Biochemist: A tyrosine on one of the target's helices meets an isoleucine, a tyrosine and an arginine from our 90-residue minibinder. The target is an ArnR1-like winged helix-turn-helix domain-containing protein from Sulfolobaceae.

Target sequence: MTQNNPTKIRIYTLVILYVYGEMGFSELYNIIIQKFNITKGGFQHYINQLCNEGLITCRNAFYFVEGYKKKCNITDKGVKELFEIRDLLSLLVNDEGDNQVDKH

Starting binder: SLYDQMSGDEQEELLKELKDFLLKEAQPKINAFNYRSRKEIERLEKEGDDPERLEEVKALRKKVERLVKNGKLGKAAMLAIAFSYSQRKN

This is the structural model for those sequences.
Amino acid sequence: MTQNNPTKIRIYTLVILYVYGEMGFSELYNIIIQKFNITKGGFQHYINQLCNEGLITCRNAFYFVEGYKKKCNITDKGVKELFEIRDLLSLLVNDEGDNQVDKH
Amino acid sequence: SLYDQMSGDEQEELLKELKDFLLKEAQPKINAFNYRSRKEIERLEKEGDDPERLEEVKALRKKVERLVKNGKLGKAAMLAIAFSYSQRKN
């Protein structure tokens, strides 16, 4: 589970933003390093890629006490990318003791 | 897609990890949905300007309640998350 697979990191980032909503880069990074061994600079590279592909939006905000903060949020295109992951929703629907078996 | 290019073992591992993450968050998301959808109904009833949306939110609440009672927390959570996402878009 500690593979630094770029696809896994990108998908996890989209899921986190979908579930929690807009989030600061540092907060997002702190969640990501719980599962992946990646530097802040390396993660910034993935964030830039996701932004360039239109899967997330990145905006700069200045906070009086905290200074410069980058805020990230998933887009409709990013949500569509998540739903192209085969059987994601089916896995969640079928695993809570329900007898509905789904394809992998 | 990049997901489809992964091996079957990699796909299964990723889906298992995502499922565990989403199910851990399921009850908090359902709780937030119950609160936010109730507030939305109260606003819609007070303003009275969108009866179609009012019935839509009421129906969604009943569907989430039914899913929870049937032990389908994953599906209930996904509906709750989708509702939250739609509200964040304005």

Structural biologist: That is the target's Tyr18, beside the binder's third helix. All structures here are computed, and the verdicts come from predictions, not measured affinities. Each mutant is compared with the parent sequence, meaning the best design so far.

Biochemist: True or false: the binder's Y3F mutant would outperform the parent sequence.

Structural biologist: False, they are predicted to tie. Tyr3, in the binder's opening loop, rests against the target's Ile11 and Ile85. Phenylalanine retains only Ile85, but the tie suggests the hydroxyl is dispensable.

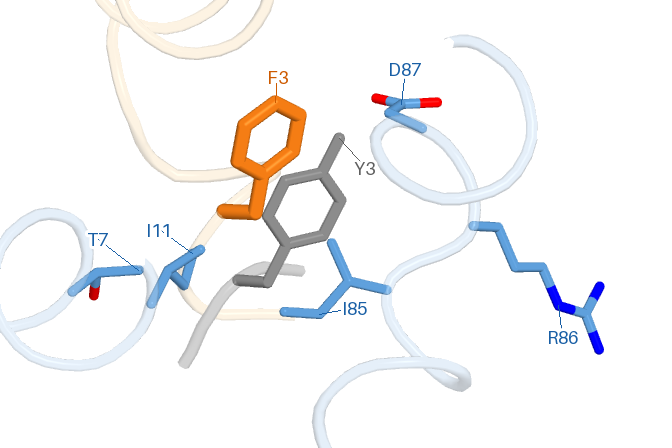
Y3F near target Ile11 and Ile85, with the old side chain gray, the new one orange and target residues blue. The close-ups each come from a single predicted structure, whose polar contacts are dashed; the text counts only contacts that most of the models share.

Biochemist: Tell me whether E10Q affects binding.

Structural biologist: It doesn't appear to in the predictions. Glu10, in the binder's first helix, grazes target Gln3, Asn5 and Lys8, and neutral glutamine brushes the last two. Binder Glu17 gains a salt bridge to target Lys8, while binder Lys72 loses its packing against target Asp98.

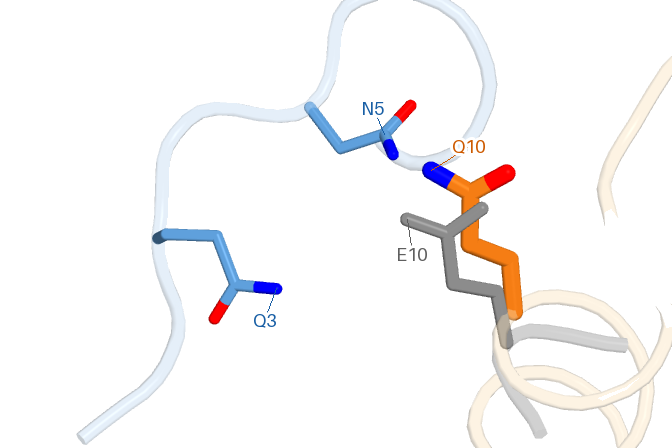
E10Q beside target Gln3 and Asn5.

Biochemist: Does L15I raise, lower or preserve binding?

Structural biologist: It is predicted to preserve it. Both side chains reach target Leu88 and Leu91 from the first helix, so this hydrophobic patch seems to accept either isomer.

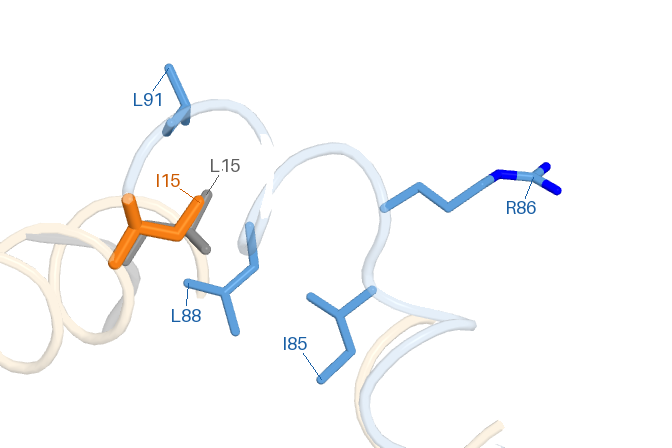
L15I with target Leu88 and Leu91.

Biochemist: Would E13D help or hurt the interaction?

Structural biologist: Neither, really, as modelled. The first helix's Glu13 forms a salt bridge with target Lys8, which the shorter aspartate hardly reaches. That bridge apparently contributes little by itself.

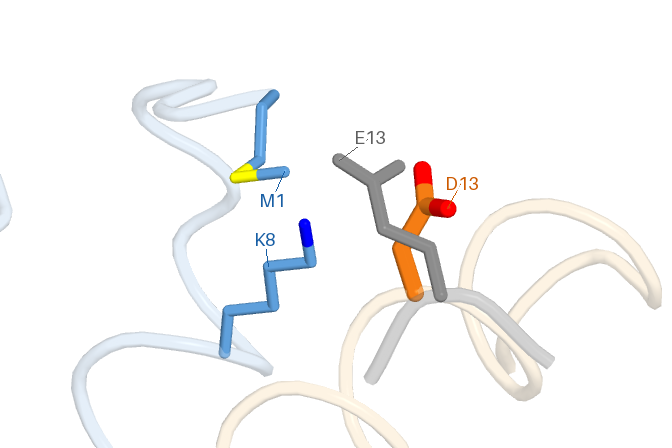
E13D near target Met1 and Lys8.

Biochemist: Would L15P hurt how the binder sticks?

Structural biologist: Yes, it's predicted to hurt badly. Where leucine nestles against target Leu88 and Leu91, proline leaves the binder with no reliable placement. Proline lacks the backbone hydrogen-bond donor a helix needs, and since isoleucine is tolerated here, I suspect it disrupts the first helix.

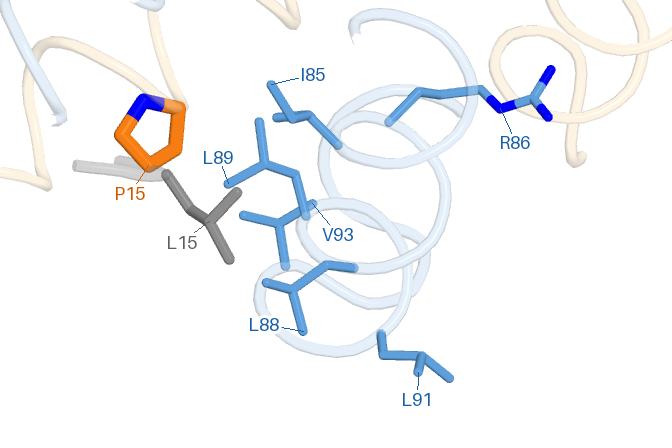
L15P near target Leu88, Leu89 and Leu91.

Biochemist: Is I81T an upgrade over the parent sequence?

Structural biologist: No, it's a predicted downgrade. Ile81, on the binder's third helix, lies against target Tyr18 and Val19. Threonine keeps only Tyr18 and, being smaller and more polar, probably covers this nonpolar surface less well.

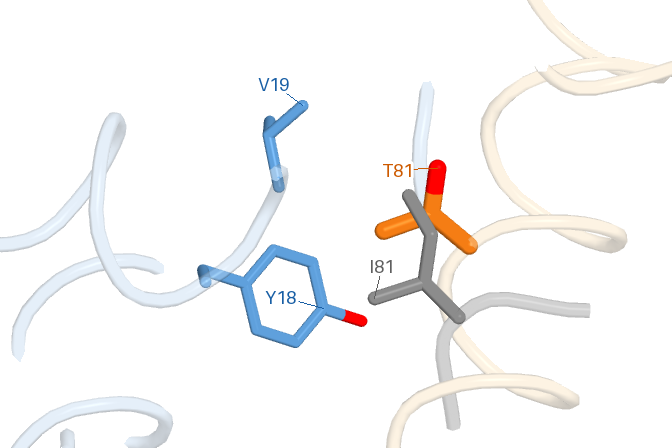
I81T beside target Tyr18 and Val19.

Biochemist: True or false: K29Q would outperform the parent sequence.

Structural biologist: True, it is predicted to, and this mutant becomes the parent sequence. Lys29, in the first helix, touches target Val19 and hydrogen-bonds to its backbone. Glutamine keeps only the packing. Elsewhere, binder Leu2 gains a backbone hydrogen bond to target Glu81, binder Glu17 pairs with target Lys8, and binder Lys72 stops packing against target Asp98. The local contacts don't explain the gain, though those distant shifts may contribute.

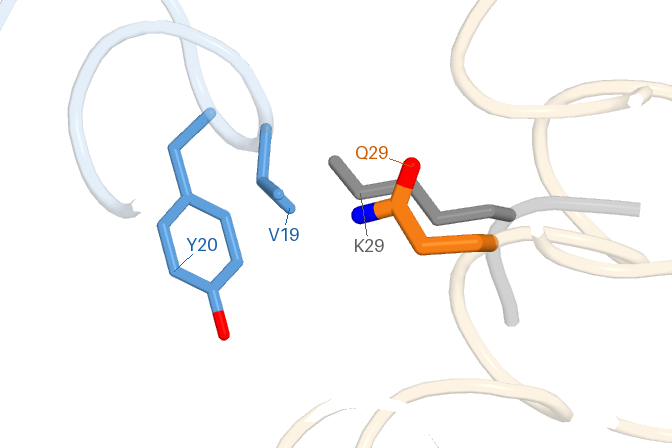
K29Q near target Val19 and Tyr20.

Biochemist: Tell me whether R88G affects binding.

Structural biologist: It seems to: predicted binding weakens. From the third helix, Arg88 hydrogen-bonds to the backbone of target Tyr18 and leans on target Gly21, whereas glycine makes no lasting contact. Binder Tyr85 gains contacts with target Ile74 and the Asp76 backbone, but binder Leu2 loses its bond to target Glu81, and binder Met78 leaves target Leu89. Both the missing side chain and glycine's flexibility could be responsible.

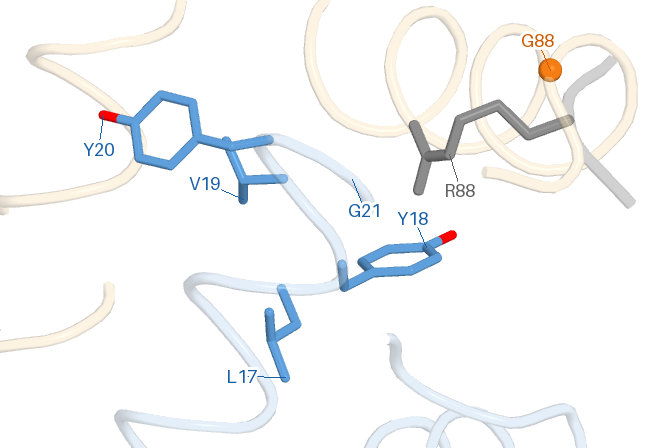
R88G with the target stretch from Leu17 to Gly21.

Biochemist: Does E10R raise, lower or preserve binding?

Structural biologist: It raises predicted binding, so it joins K29Q in the parent sequence. Just before this substitution, binder Glu10 hydrogen-bonds to target Asn5. Arginine lies against Asn5 and hydrogen-bonds to Gln3 in the same target loop, although binder Gln29 loses touch with target Val19. Glutamine made no difference here in the earlier background, so arginine's reach or positive charge may matter more than removing the acid.

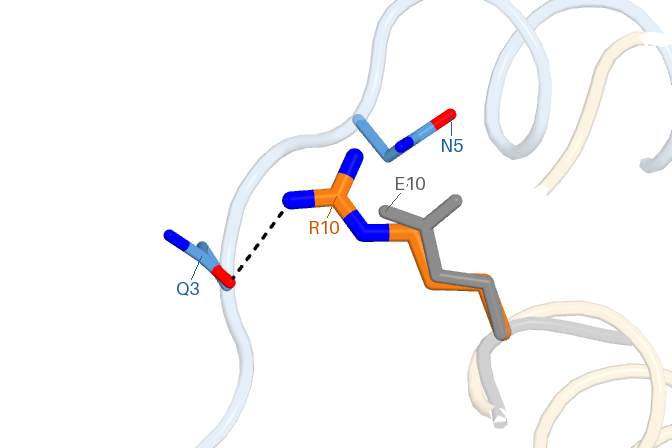
E10R beside target Gln3 and Asn5.

Biochemist: Would K75L help or hurt?

Structural biologist: Neither, by the predictions. Lys75, on the third helix, contacts target Val93 and Asn94. Leucine keeps both and adds Ser90 to no evident benefit, and the charge seems unnecessary.

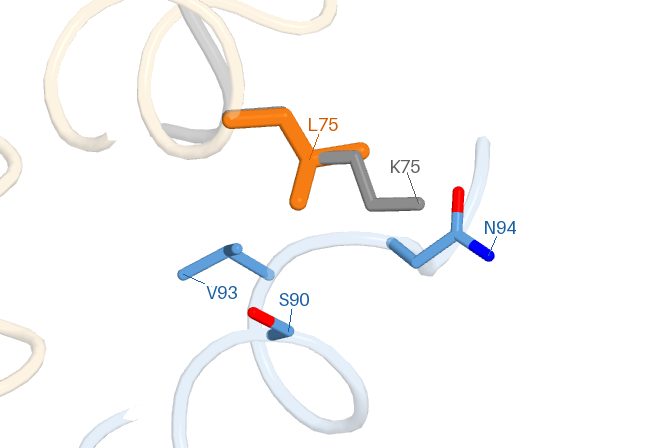
K75L with target Ser90, Val93 and Asn94.

Biochemist: Would K89H hurt how the binder sticks?

Structural biologist: No, no real effect is expected. The third helix's Lys89 forms a salt bridge with target Asp76, while histidine merely skims target Asn73 and Ile74. This ion pair looks expendable, perhaps because water competes for both charges.

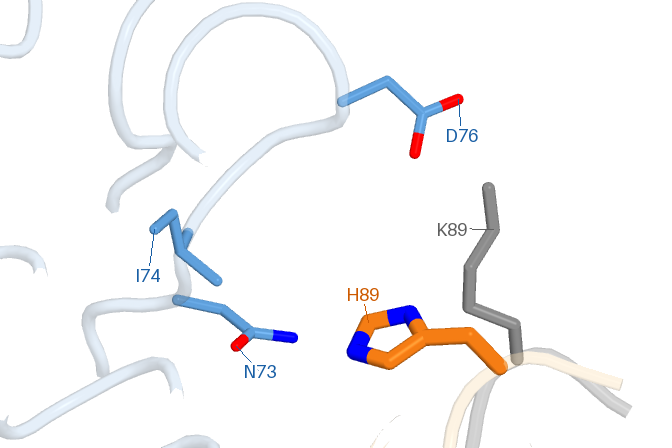
K89H near target Asn73, Ile74 and Asp76.

Biochemist: Is D4T an upgrade?

Structural biologist: No, it's a predicted sideways move. Asp4, in the opening loop, sits near another negative charge, target Glu84. Threonine removes that pairing and makes only glancing contact, so any repulsion is probably mild.

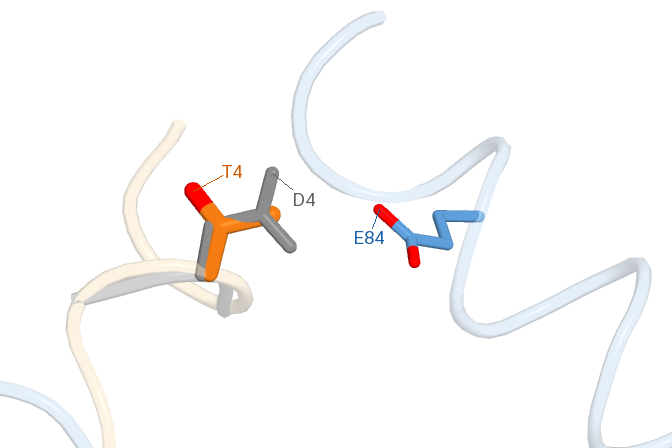
D4T beside target Glu84.

Biochemist: True or false: K75H would outperform the parent sequence.

Structural biologist: False, the computed result is a tie. Histidine keeps lysine's contact with target Asn94 and adds a hydrogen bond to it, but gives up target Val93. Binder Leu15 also loses target Leu92, so gains and losses may cancel.

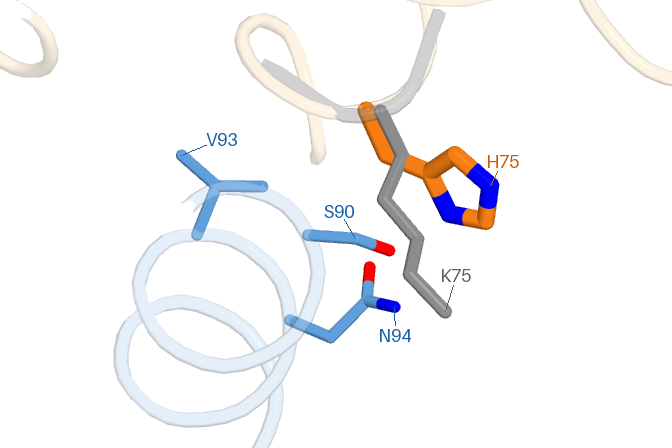
K75H with target Ser90, Val93 and Asn94.

Biochemist: Tell me whether L23H affects binding.

Structural biologist: It doesn't appear to, as modelled. Leu23, in the first helix, has no consistent partner on the target. Histidine finds a hydrogen bond to Glu96 in a target loop, which may do little more than replace bonds to water.

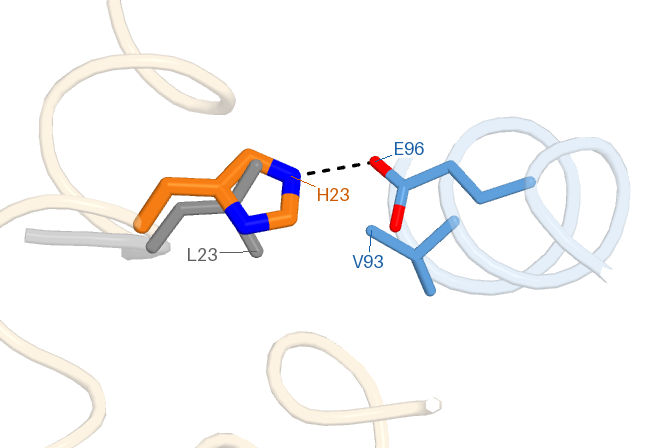
L23H near target Val93 and Glu96.

Biochemist: Does L23Y raise, lower or preserve binding?

Structural biologist: It preserves predicted binding. The larger tyrosine reaches target Val93, which leucine doesn't. With neither new contact paying off, this position seems peripheral.

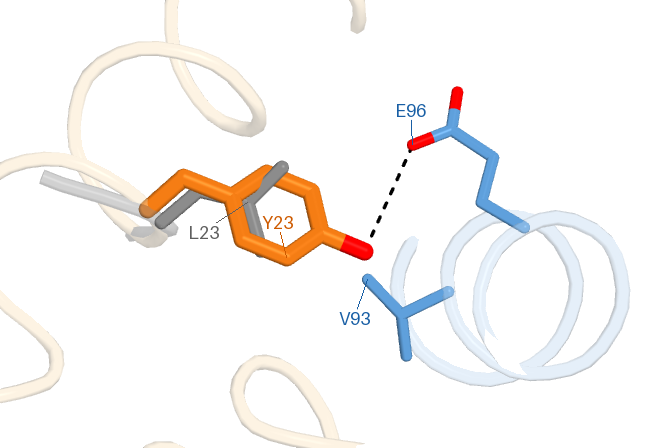
L23Y near target Val93 and Glu96.

Biochemist: Would K19V help or hurt the interaction?

Structural biologist: Hurt, and severely, according to the predictions. In the parent sequence, Lys19 on the first helix lies against target Leu92. The valine mutant has no trustworthy bound arrangement, so its contacts can't tell us why. Short, beta-branched valine may lack the reach, and it also suits helices less well.

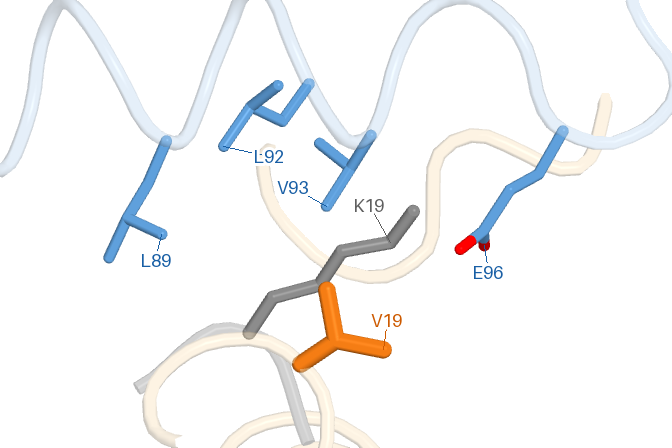
K19V laid onto the parent sequence's pose, with target Leu89, Leu92, Val93 and Glu96.

Biochemist: Which design comes out best overall?

Structural biologist: K29Q+E10R, which is predicted to bind far better than the start and has a confidently modelled interface.

Its sequence: SLYDQMSGDRQEELLKELKDFLLKEAQPQINAFNYRSRKEIERLEKEGDDPERLEEVKALRKKVERLVKNGKLGKAAMLAIAFSYSQRKN

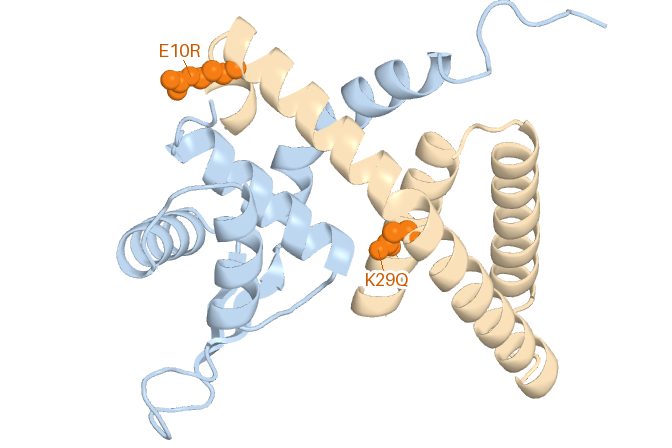
The whole K29Q+E10R complex, with the target pale blue, the binder pale orange and the substituted side chains as orange spheres.

Biochemist: So what does this target want from a binder?

Structural biologist: The predictions favor helices that present a hydrophobic face with long polar side chains around it. Binder Leu14, Leu15, Leu18 and Phe21 cover a target surface that includes Ile11, Val15, Tyr20, Leu88 and Leu89, though only Leu15 is probed by substitution. On the third helix, Ile81 and Tyr85 meet target Tyr18, and position 81 does better with a bulky nonpolar residue than with threonine.

Around that face, they favor arginine at binder position 10 for target Gln3 and Asn5, arginine at 88 for the target's Tyr18 backbone, and lysine at 19 against target Leu92. Glutamine is preferred to lysine at 29, for unclear reasons. Binder positions 3, 4, 13, 23, 75 and 89 tolerate the substitutions tried without gaining from them. The predictions argue against threonine at 81 and glycine at 88, and most strongly against proline at 15 and valine at 19.